Mutating a minibinder against a YceI family protein

The target, a YceI family protein from Candidatus Binatus sp., possibly one domain of it: MARYRVVPDRSKIWADARSSLHPISLETTGLEGFLEMTIVDGHLDTNAPVSGNVELDASLLKTGNGLYDRELERKLEMRKYPRVRGRVISVKALDSGATYRVQGELSLRGQTSAVQGDVRMRIVDATTVEFQGEQTIDIRNFGLEPPKFLMLKVYPDVKVRGLVIAQLEN

The starting minibinder, 78 residues long: DEFDDFEEYSPEEQVEFAVELLKIILRVLREKIENGASDEEILEILKIFMATLKKLRSLVSDEEFKKLIEEVIEDVLQ

The site comprised a helical stretch of the target from Gly66 to Lys75, with neighbouring Asn65, and loop segments at Ser20 to His22 and Pro146 to Leu152. It offered charged side chains, such as Arg70, Arg74 and Lys148, and nonpolar ones, such as Leu67, Phe149 and Met151. The binder met it with an acidic N-terminal loop and two helices. All structures and binding changes here were computed, not observed.

The first mutant, D5Y, was predicted to hurt binding relative to the starting design. In the binder's loop, Asp5 had formed salt bridges with the target's Arg74 and Lys75 and a hydrogen bond to the Lys148 backbone. Tyrosine gave these up, although it kept the main-chain pairing with Lys148 and bonded to the Glu145 backbone. The ring may have been too bulky here.

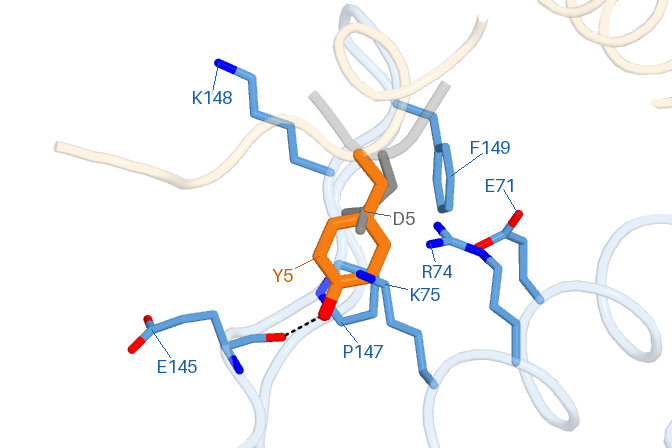
D5Y near target Arg74, Lys75 and Lys148, with the old side chain gray, the new one orange and target residues blue. Only one of the repeated predictions is pictured each time, with dashes for its possible hydrogen bonds; some don't hold up in repeat predictions, and the text doesn't count them.

With K47E in place, the binder matched the running best in predicted binding. Lys47, in the second helix, had rested against the target's Met151, which glutamate only grazed. Neither that contact nor the charge seemed important, and lysine stayed.

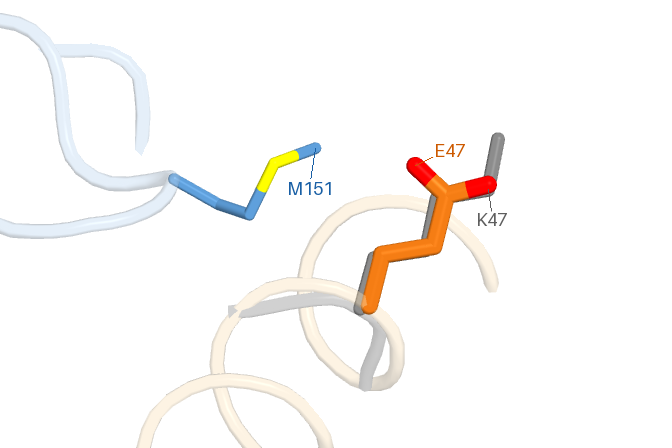
K47E beside target Met151.

The model placed F17M above the running best. In the first helix, Phe17 had lain against the target's Leu67 and Arg70. Methionine kept both and also reached Phe149, perhaps because a flexible nonpolar chain fitted between them better than a rigid ring. The mutation was carried forward.

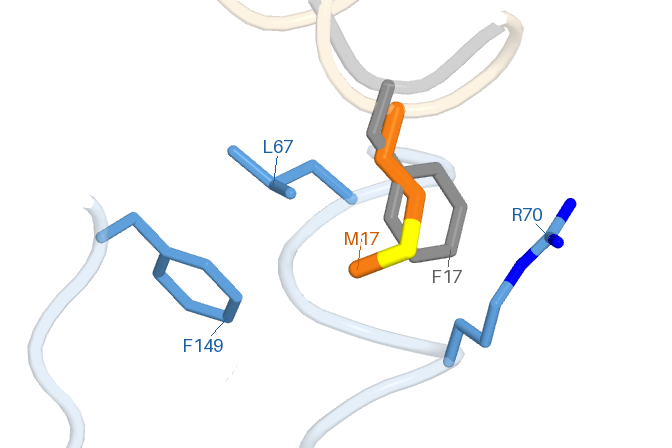
F17M among target Leu67, Arg70 and Phe149.

I24M left the predicted hold on the target neither tighter nor looser. Both side chains at this first-helix position touched the target's His22, Asn65 and Tyr68, suggesting that either nonpolar shape served. The binder's Glu20 gained hydrogen bonds to the backbone of target Gly66 and Leu67 without evident benefit, and Ile24 was retained.

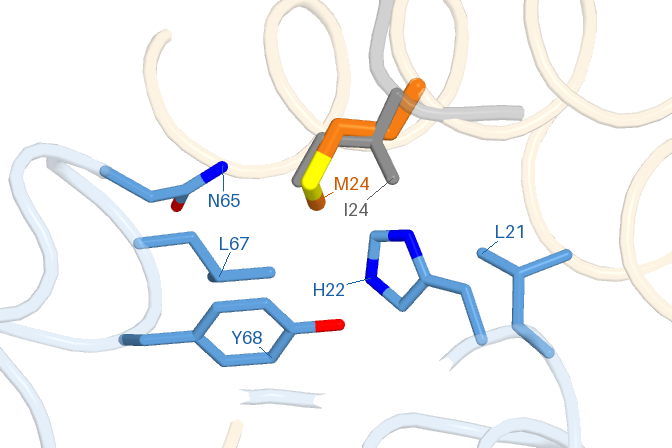
I24M near target His22, Asn65 and Tyr68.

F3Y seemed, in the model, not to matter for binding. Phe3, in the binder's loop, had only brushed the target's Lys148, and tyrosine brushed Lys148 and Arg74. The added hydroxyl found no steady partner, and phenylalanine remained.

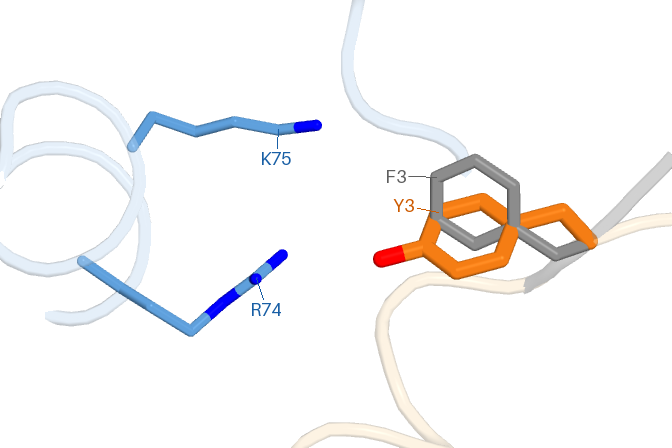
F3Y near target Arg74 and Lys75.

Carrying D5W, the binder was predicted to underperform the running best. Tryptophan kept the main-chain pairing with the target's Lys148 but lost aspartate's salt bridge to Lys75 and its contact with Phe149. As with tyrosine, the binder's neighbouring Asp4 also lost its salt bridge to Lys148, suggesting that large rings disturbed the loop's seating.

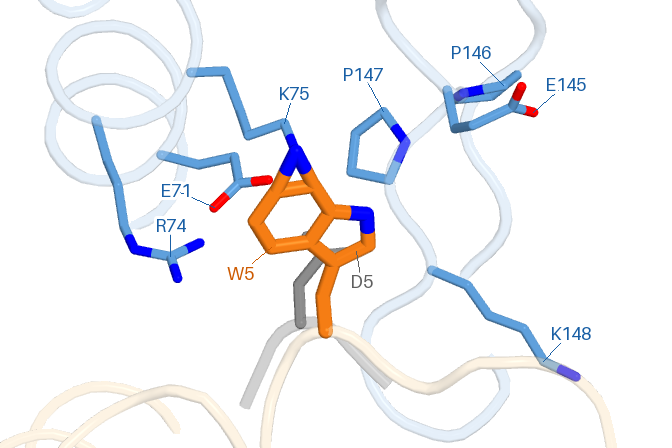
D5W near target Glu71, Lys75, Pro147 and Lys148.

D4M came out below the running best in the calculation. Asp4 had paired with the target's Lys148, touched Phe149 and Leu150, and hydrogen-bonded to the Leu150 backbone. Methionine made no lasting contact at all. A short carboxylate can both complement a lysine and accept a backbone hydrogen bond, which probably helped fasten the two loops together. Asp4 stayed.

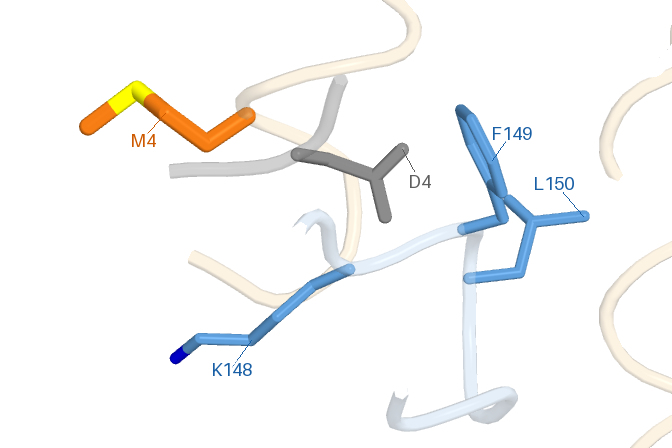
D4M beside target Lys148, Phe149 and Leu150.

After F6L, the modelled grip was about the same. Phe6, in the binder's loop, had touched the target's Phe149 and Leu150, whereas leucine reached only Leu150. An aromatic ring appeared dispensable here, but the mutation was not adopted.

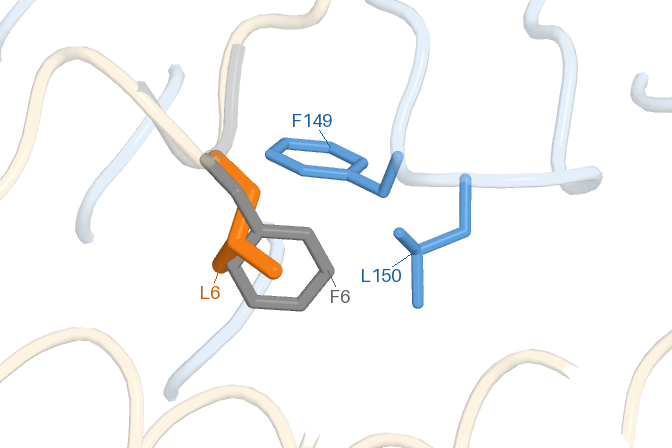
F6L beside target Phe149 and Leu150.

M17E was predicted to hurt binding badly. Glutamate still touched the target's Leu67 and made a salt bridge with Arg70, but lost methionine's contact with Phe149, while the binder's Glu16 lost its own bridge to Arg70. The mutant thus traded one ion pair for another and put a charge beside nonpolar groups, where shedding water was probably costly. Met17 was kept.

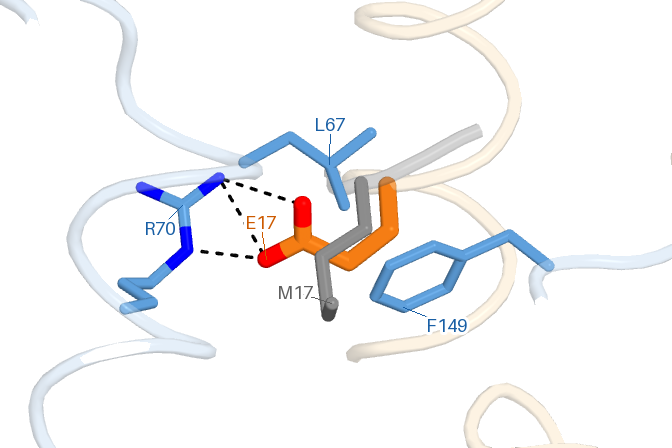
M17E among target Leu67, Arg70 and Phe149.

With V28S, the binder fell short of the running best in computed binding. Val28, in the first helix, had leaned on the target's Leu21 and His22, and serine kept only Leu21. The smaller, polar side chain probably covered this patch less well, so valine remained.

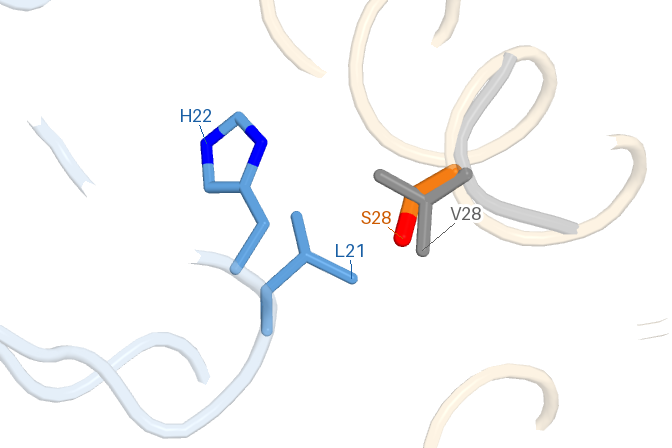
V28S beside target Leu21 and His22.

The prediction put E44Y above the running best. Glu44, in the second helix, had made no persistent contact with the target. Tyrosine settled against the target's Ser20 and Met151 and hydrogen-bonded to Ser20 and the Met151 backbone. It apparently gave an idle position a role spanning two target loops, and it was carried forward.

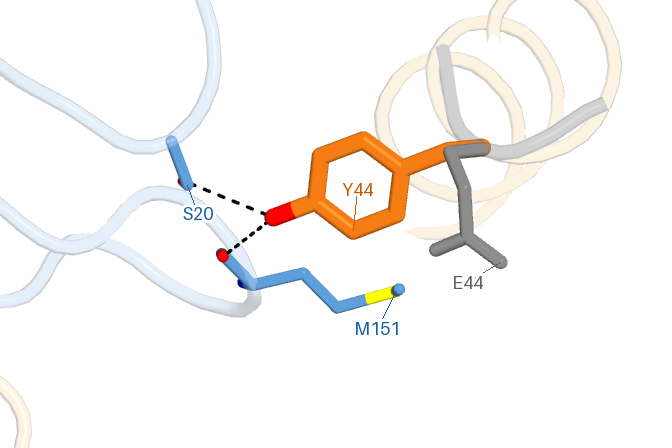
E44Y between target Ser20 and Met151.

D5V made the expected hold neither stronger nor weaker. Valine lost the salt bridges to the target's Arg74 and Lys75, but kept contact with Pro147 and Phe149 and the main-chain pairing with Lys148. It also removed a negative charge near the target's Glu71, which may have offset the loss. Considered alongside tyrosine and tryptophan, it suggested that compactness mattered more than charge. Asp5 stayed.

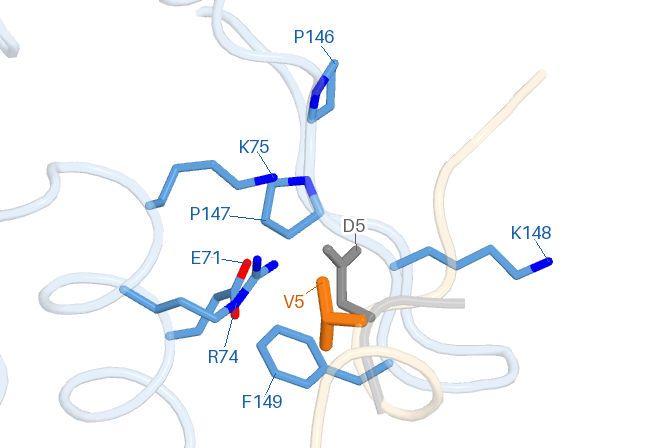
D5V near target Glu71, Pro147, Lys148 and Phe149.

I48A appeared in the model to help binding. Ile48, in the second helix, had touched the target's Leu21 and Met151, and alanine retained only Met151. Meanwhile, the binder's Ile25 and Tyr44 gained contact with target Leu21, although its Val28 and Ile45 lost theirs, and the binder's own Leu21 reached target Leu152. Removing bulk may have let the neighbours settle more comfortably. Ala48 joined the running best.

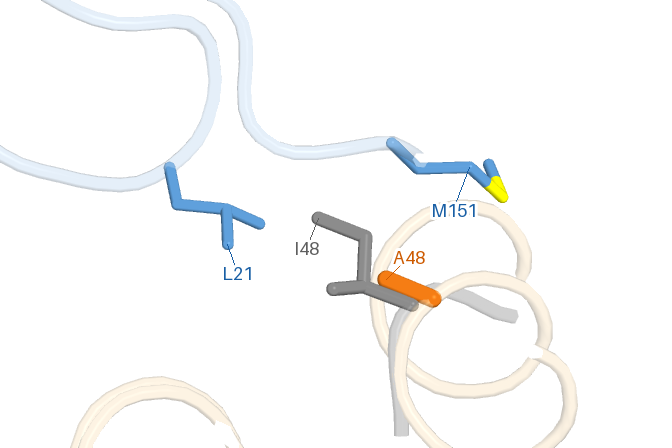
I48A beside target Leu21 and Met151.

With Y44W in place, the binder was predicted to equal the running best. Tryptophan lay against the target's Ser20, Leu21 and Met151, as tyrosine had, but made neither hydrogen bond. Aromatic coverage may therefore have been the main benefit at this position. Tyr44 was retained.

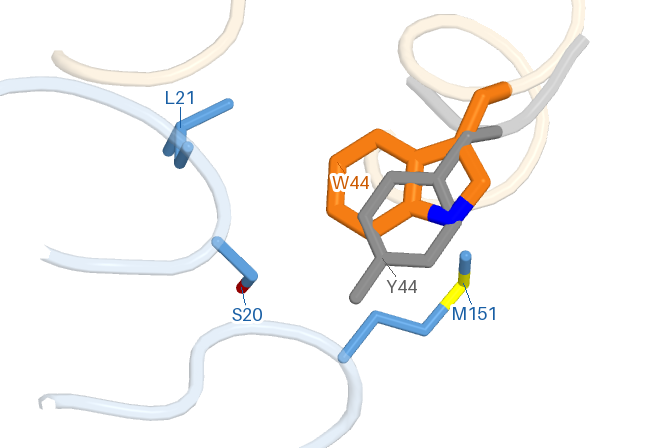
Y44W among target Ser20, Leu21 and Met151.

The model placed L21H far below the running best. The binder's Leu21, in the first helix, had touched the target's Leu67 and Leu152, and histidine touched both too, so the contacts alone did not explain the drop. A polar ring between two leucines, with no hydrogen bond to the target, was plausibly a poor chemical match. Leucine stayed.

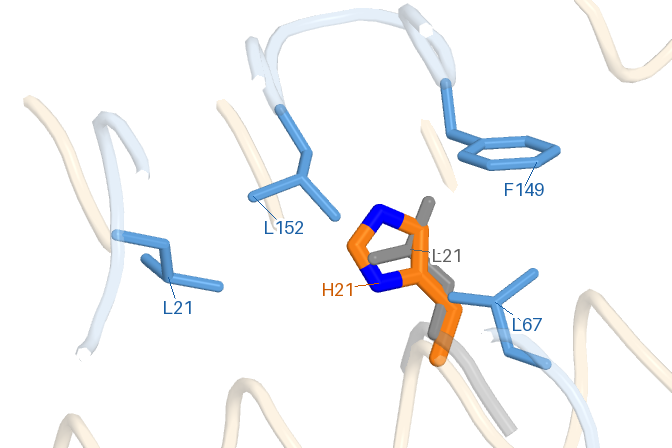
L21H near target Leu67, Phe149 and Leu152.

The best design overall combined F17M, E44Y and I48A. It was predicted to bind far better than the start, with a confidently modelled interface.

Its sequence: DEFDDFEEYSPEEQVEMAVELLKIILRVLREKIENGASDEEILYILKAFMATLKKLRSLVSDEEFKKLIEEVIEDVLQ

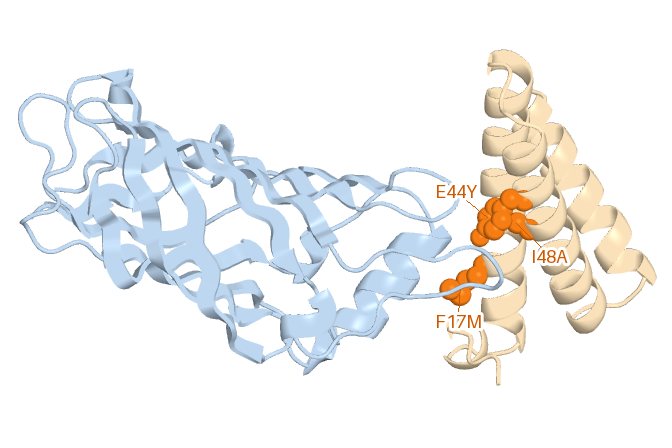
The final complex, with the target pale blue, the binder pale orange and side chains that differ from the start as orange spheres.

Against this target, the predictions favored nonpolar side chains along the binder's first helix: methionine at 17 against target Leu67, Arg70 and Phe149, leucine at 21 against Leu67 and Leu152, and valine at 28 against His22. On the second helix, they favored an aromatic ring at 44, over target Ser20 and Met151, with a small alanine nearby at 48. In the binder's loop, they favored aspartate at 4, engaging target Lys148 and the Leu150 backbone, and a compact residue at 5. Binder Glu8, Tyr9 and Glu16 also engaged the target's Arg70 or Arg74 but were never mutated, while positions 3, 6, 24 and 47 tolerated the substitutions tried. The predictions argued against polar or charged replacements at 17, 21 and 28, large rings at 5, and giving up the aspartate at 4.